Changing a minibinder against a human PIK helical domain

The target is the PIK helical domain of human phosphatidylinositol 4-phosphate 3-kinase C2 domain-containing subunit beta.

Target sequence: RYEFGSLREEDQRKLKDIMQKESLYWLTDADKKRLWEKRYYCHSEVSSLPLVLASAPSWEWACLPDIYVLLKQWTHMNHQDALGLLHATFPDQEVRRMAVQWIGSLSDAELLDYLPQLVQALKYECYLDSPLVRFLLKRAVSDLRVTHYFFWLLKDGLKDSQFSIRYQYLLAALLCC

Starting binder: GKRVRVITITLTPDGLFVEVSDEPEEDFPFDDDDDDFGLKFQQFTDKETGSPINILILIIRINQ

Modelled complex:
Amino acid sequence: RYEFGSLREEDQRKLKDIMQKESLYWLTDADKKRLWEKRYYCHSEVSSLPLVLASAPSWEWACLPDIYVLLKQWTHMNHQDALGLLHATFPDQEVRRMAVQWIGSLSDAELLDYLPQLVQALKYECYLDSPLVRFLLKRAVSDLRVTHYFFWLLKDGLKDSQFSIRYQYLLAALLCC
Amino acid sequence: GKRVRVITITLTPDGLFVEVSDEPEEDFPFDDDDDDFGLKFQQFTDKETGSPINILILIIRINQ
């Protein structure tokens, strides 16, 4: 049975110390090994999933079943942690699809609070046809406040010298609605 | 019959082009999970120039 509390107290402390780092960039190889070895015990710990996934030794096709089994067993994910999976570190489309699925429970009012971060996450998409693009367009079509704020965030984002084709497409789509 | 608004956004090296039309819904079926909203992406190479052409097609049910 994979419960965090069943781990030795020393292991619990070491894992909690790693989880407090708040940035994927600061994970050492020893941190990654420790997280990955105990990955099935971490499913109830707040903010742990992005760290555990970043610790995976390989993302090759042969390793993907283990990663997806882990994702299906994860029992605790808040919306901020789901945003962590929409970062450039996680290009895998199934991971990003699940992250979008988890943020799908946001009300339109709540979505407005997260919209700046979600629009920023569009810069990390490898494909024009992505779950995040589909989600944002669908929510914008359904709510005028989301459309208005999404439009202004996209327009502000055009000043980025790495202007993405997605921002141009999405602005055109919003103007035609 | 039921109608949809089809918005076609085409990105070429020469620019971004937008076409909007009202079409019969039977010609533009929605995805399984989207009764009111469809999104399609297409990419191909212009045979005359060799340049990539990216097309976004947005399909919205007209309820008014």

All structures and outcomes here are computed predictions, untested by experiment.

Step 1. Problem: Consider the binder changes F37→Y, F41→H and L56→F. Do they raise, lower or preserve predicted binding? Solution: They lower it. In the starting design, our baseline, F37 rests against the target's L137, K138 and V141, F41 against L128 and D129, and L56 against Y169 (three-digit positions always belong to the target). The variant cannot be placed confidently, perhaps because these sites dislike added polarity or bulk.

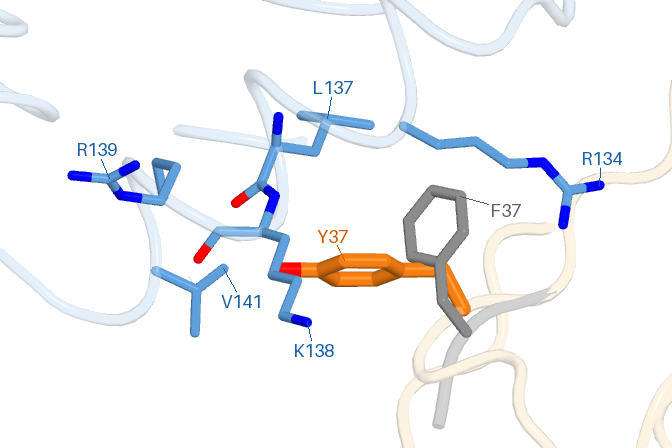
F37→Y near target L137, K138 and V141, with the old binder overlaid on the new pose (old side chain gray, new orange, target blue). Each close-up shows one of several predicted models, with close polar atoms joined by dashes; the text goes by what most predictions agree on, which may be fewer bonds.

Step 2. Problem: Do N54→W and I60→Y make the binder stick better in the model? Solution: No, predicted binding stays roughly level, and the baseline stands. W54 trades a backbone hydrogen bond to Y169 for packing against it, while Y60 keeps V141 but loses C177. New bonds to R134 elsewhere may offset the losses.

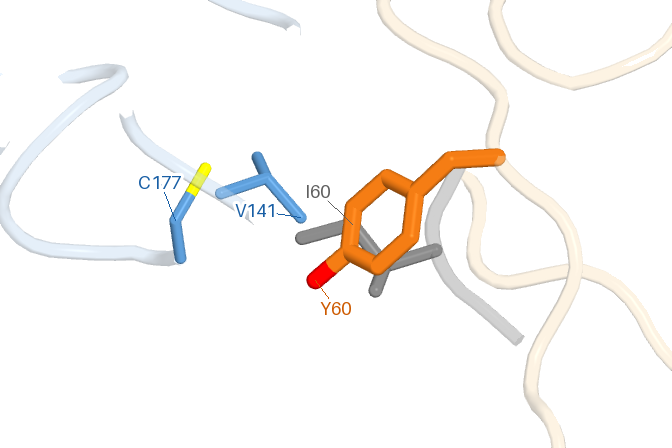
I60→Y beside target V141 and C177.

Step 3. Problem: How would you rate L39→N with L56→F? Solution: Harmful, the model predicts. L39 lies against R134 and L137, and L56 against Y169, but the variant's placement is uncertain. Polar asparagine plausibly covers L137 poorly, though F56 may share the blame.

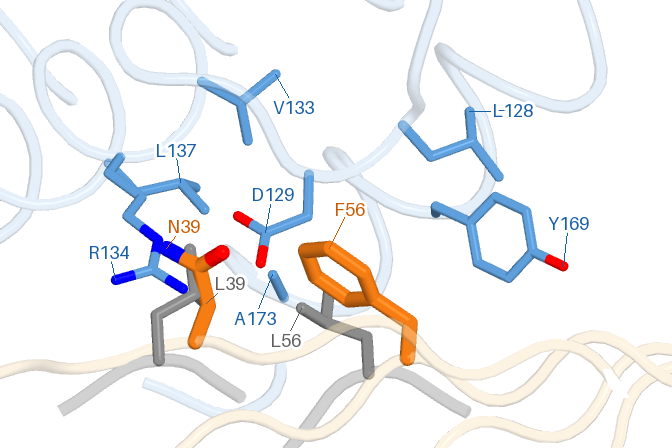
L39→N and L56→F with target R134, L137 and Y169.

Step 4. Problem: Consider I7→V and F37→L. Does predicted binding rise, fall or hold? Solution: It falls slightly. Both changes shrink hydrophobic side chains, one touching C176 and the other L137, K138 and V141. Looser packing is possible, but there is no reliable pose to confirm it.

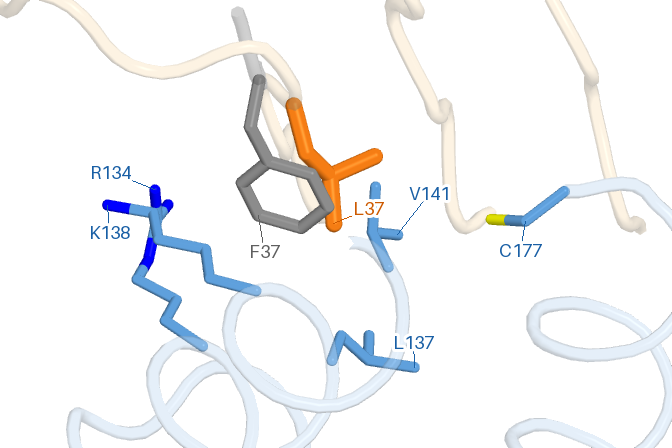
F37→L near target L137, K138 and V141.

Step 5. Problem: In your view, do I7→Y, I9→Y and F37→W improve the modelled grip? Solution: No, predicted binding worsens. I7 meets C176, I9 nestles against Y169, A172 and A173, and F37 covers the patch around V141. Larger rings may crowd these helical surfaces, although the new arrangement is unresolved.

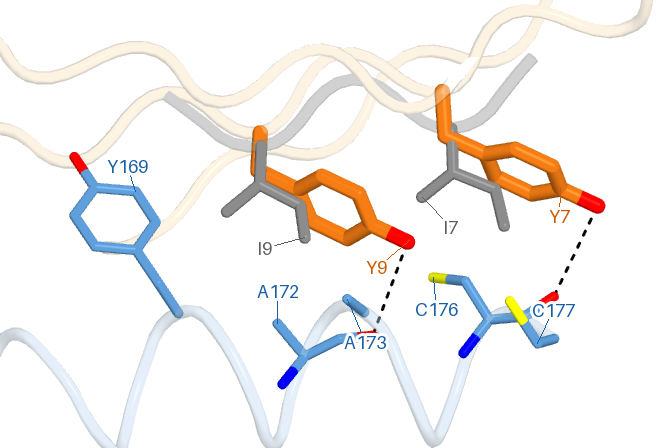
I9→Y and I7→Y with target Y169, A172, A173 and C176.

Step 6. Problem: How do I9→M and V20→F rate? Solution: Most likely harmful, by prediction. Compact, branched side chains facing A172, A173 and C176 give way to longer ones, and the model finds no convincing fit. Either could be too large.

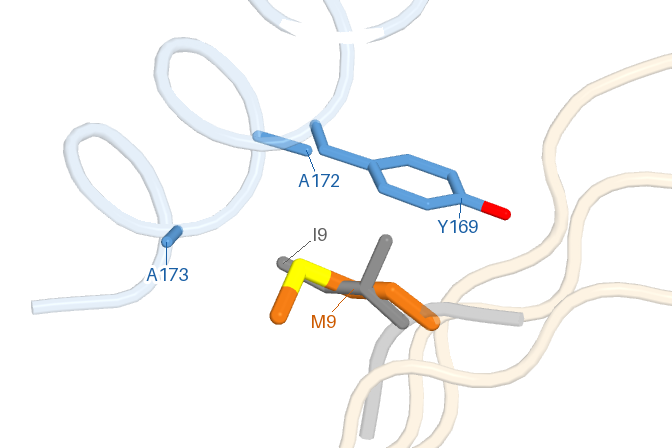
I9→M beside target Y169, A172 and A173.

Step 7. Problem: Consider L39→Y, I55→V and L56→M. Do they raise, lower or preserve predicted binding? Solution: They raise it greatly, and this becomes the baseline. Y39 keeps leucine's contacts with R134 and L137, exchanging a backbone hydrogen bond to R134 for a hydrogen bond and packing with D129. Flexible M56 retains Y169, adds a backbone hydrogen bond to it and reaches L137. Position 55 only grazes Y169 either way, so the other changes are likelier contributors, though neither is isolated.

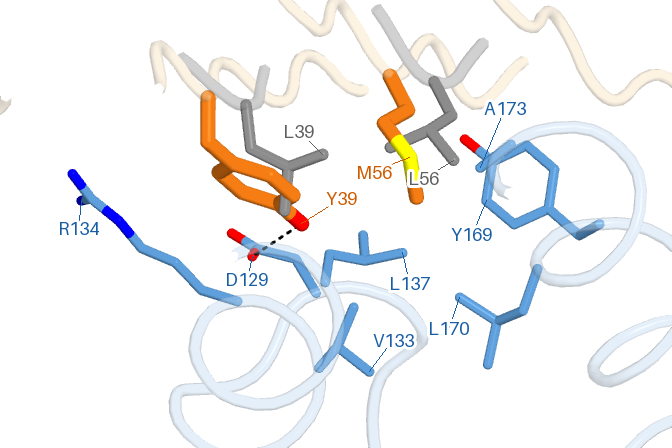
L39→Y and L56→M with target D129, R134, L137 and Y169.

Step 8. Problem: Would you expect F37→L and N54→D to make the binder stick better? Solution: No, predicted binding stays about where it was, so neither is kept. L37 preserves phenylalanine's contacts, suggesting that a ring is dispensable in this design. D54 stays against L128 and adds a backbone hydrogen bond to Y169, while some hydrophobic contacts elsewhere disappear.

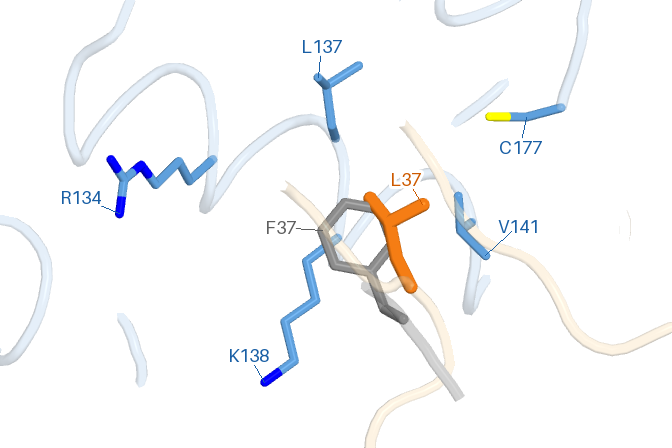
F37→L with target L137, K138 and V141.

Step 9. Problem: How would you rate L11→I with Y39→I? Solution: Neutral, the model suggests, and the baseline stays. I11 holds Y169 but loses I165. I39 gives up D129, still covers R134 and L137, and restores the backbone bond to R134. The D129 hydrogen bond thus appears nonessential.

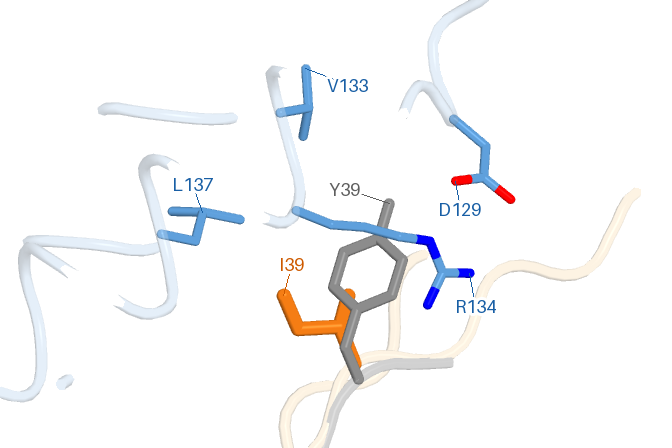
Y39→I near target D129, R134 and L137.

Step 10. Problem: Consider I7→V, L11→I and Y39→I. Does predicted binding rise, fall or hold? Solution: It holds, and nothing is carried forward. The shorter V7 keeps C176 but loses C177, I11 touches both I165 and Y169, and I39 again leaves D129. These hydrophobic replacements seem tolerated together.

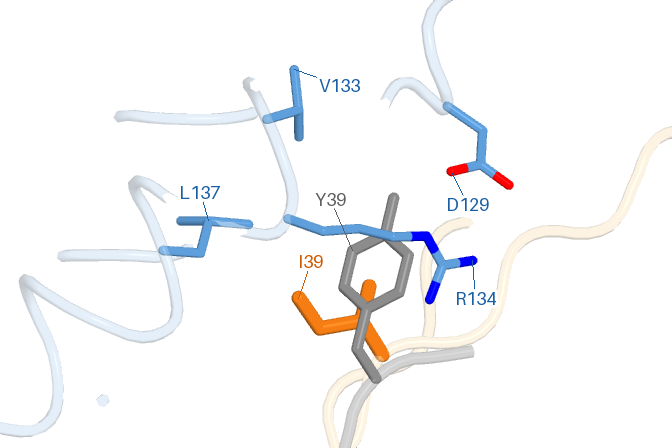
Y39→I beside target D129, V133, R134 and L137.

Step 11. Problem: Do V20→F and D34→Q strengthen modelled binding? Solution: No, they are predicted to weaken it. F20 reaches only C176, as valine does, while uncharged Q34 loses the loop's salt bridge to K138. I9 and L16 also leave A172. Lost charge, added bulk or both could be responsible.

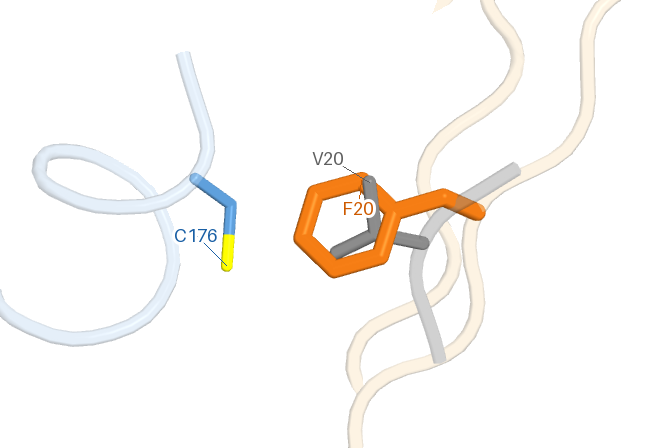
V20→F beside target C176.

Step 12. Problem: How do D34→E and F41→R rate? Solution: Very harmful, by prediction. In the baseline, D34 pairs with K138 and F41 lies against L128, D129 and Y169. The variant has no dependable pose. Glutamate preserves charge, so replacing an aromatic ring with charged arginine is the stronger suspect, though untested alone.

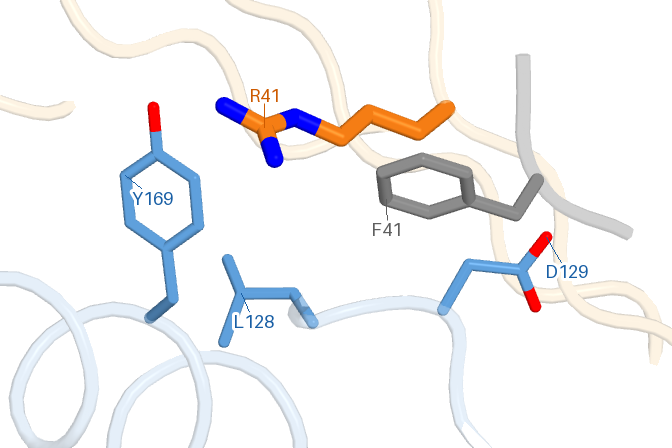
F41→R near target L128, D129 and Y169.

Step 13. Problem: Consider F37→M and I60→M. Do they raise, lower or preserve predicted binding? Solution: They lower it sharply. M37 loses V141 but gains a backbone hydrogen bond to K138, and M60 keeps V141 and C177. Elsewhere, L16 leaves Q168 and V20 leaves C176. These modest shifts do not fully explain the drop.

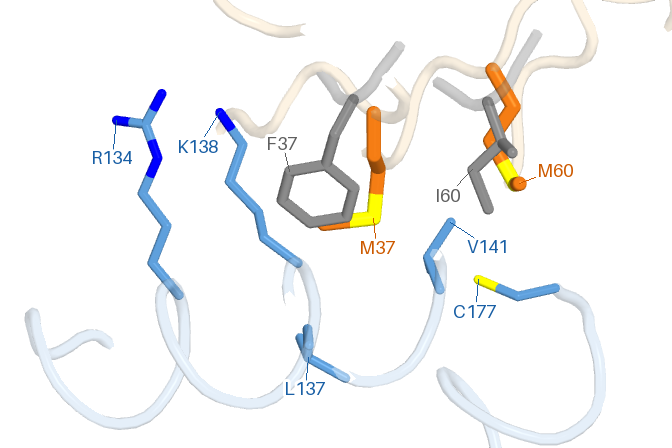
F37→M and I60→M with target L137, K138, V141 and C177.

Step 14. Problem: In your view, do I9→V and L58→I improve the modelled grip? Solution: Yes, predicted binding improves slightly, and both enter the baseline. V9 retains Y169, A172 and A173 despite being smaller. I58 keeps A173 and adds L137 and C177, while M56 loses L137. Branching near the backbone suits strands and may help this repacking.

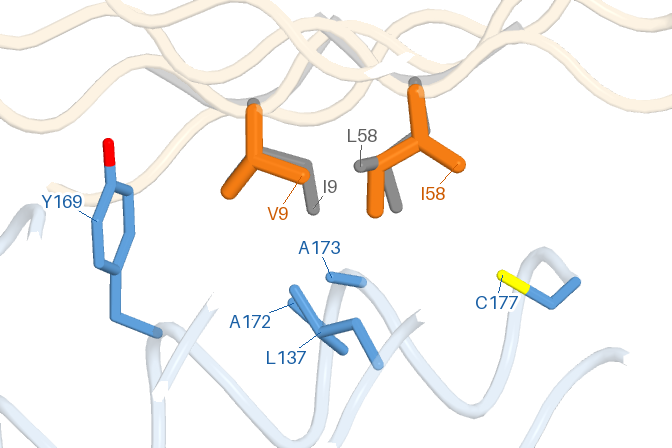
I9→V and L58→I with target L137, Y169, A173 and C177.

Step 15. Problem: How would you rate L11→I with I58→L? Solution: Beneficial, the model predicts, giving a new baseline. I11 adds L128 to its contacts with I165 and Y169. L58 keeps only L137, which M56 regains, and D35 forms a salt bridge with K138. Since position 58 simply reverts and L11→I appears in neutral steps too, the gain may depend on context, perhaps the neighbouring V9.

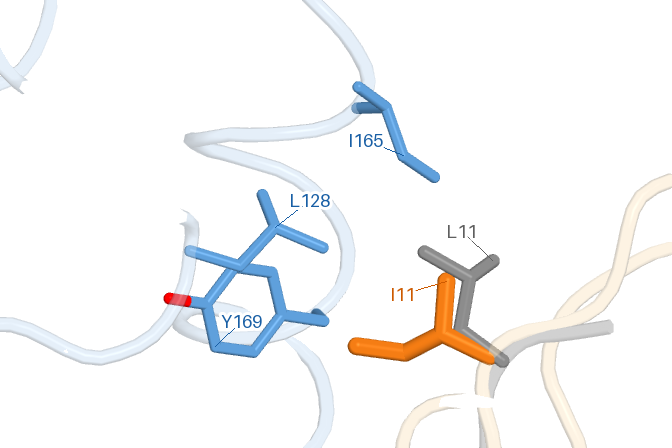
L11→I among target L128, I165 and Y169.

Step 16. Problem: Consider R5→M and I60→W. Does predicted binding rise, fall or hold? Solution: It falls. R5 brushes C176 and C177, whereas M5 makes no lasting contact. W60 keeps V141 and C177, but I7 loses C177, I11 loses L128 and the D35 salt bridge disappears. The large ring may shift the binder's seating.

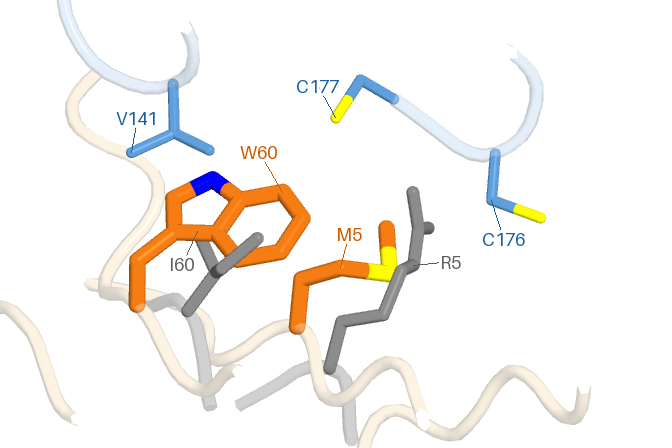
I60→W and R5→M near target V141, C176 and C177.

Step 17. Problem: Would you expect R5→L, D35→W and L58→M to make the binder stick better? Solution: No, predicted binding is far worse. Tryptophan cannot reproduce D35's salt bridge to K138, and the other changes alter residues beside C176 and L137. Without a trustworthy new pose, the cause remains open.

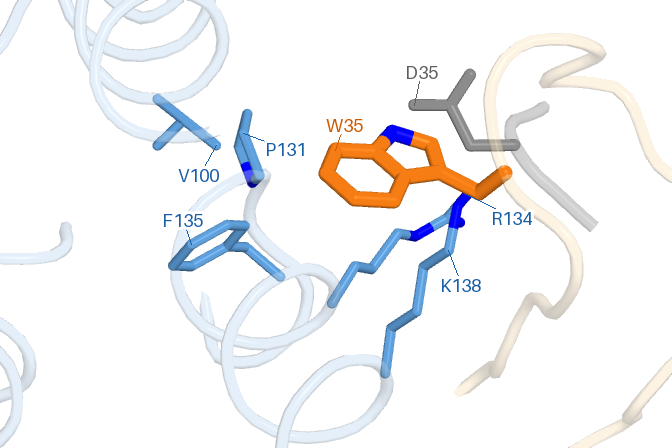
D35→W near target R134, F135 and K138, with the old binder overlaid on the new pose.

Step 18. Problem: How do R5→Y and F37→M rate? Solution: Very harmful, by prediction. They replace a peripheral charge and the ring covering L137, K138 and V141, leaving the binder's position uncertain. Together with step 13, this casts suspicion on M37, but every change to R5 also accompanies a decline.

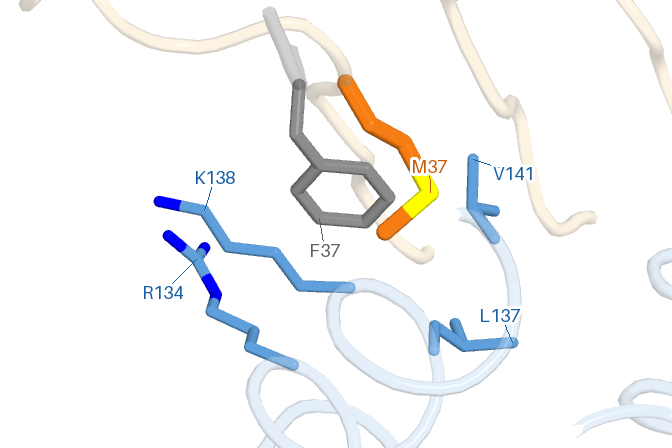
F37→M beside target L137, K138 and V141.

The best design comes from step 15 and carries I9→V, L11→I, L39→Y, I55→V and L56→M. Its interface is confidently modelled, and its predicted binding is far better than the starting design's.

Final binder: GKRVRVITVTITPDGLFVEVSDEPEEDFPFDDDDDDFGYKFQQFTDKETGSPINVMILIIRINQ

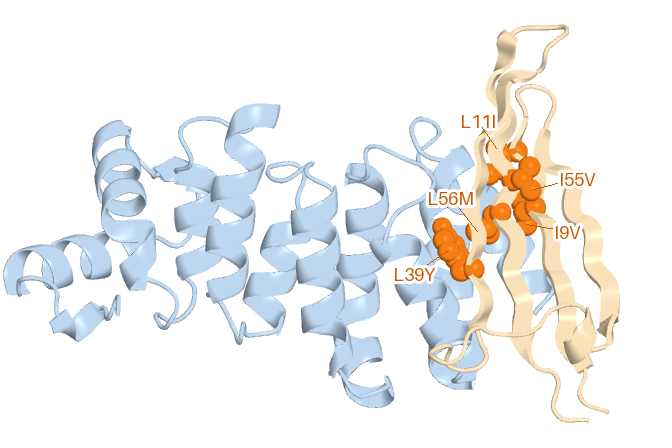
The final complex, with the target pale blue, the binder pale orange and side chains that differ from the start as orange spheres.

For this target, the predictions favor a hydrophobic sheet laid across its helices. Compact, branched side chains at binder positions 7, 9, 11, 16 and 20 cover the target from I165 to C177. M56, L58 and I60 meet L137, V141, Y169 and C177 between them. The rings of F37, Y39 and F41 span the surface from L128 to V141, although leucine at 37 and isoleucine at 39 are tolerated in some combinations. A loop aspartate at 34 or 35 complements the target's K138.

The predictions disfavor designs with extra bulk at 9 or 20, asparagine at 39, polar or charged replacements at 41, methionine at 37, phenylalanine at 56, or loss of R5 or a bridging aspartate. Each of these comes with other changes, so the individual warnings remain inferences.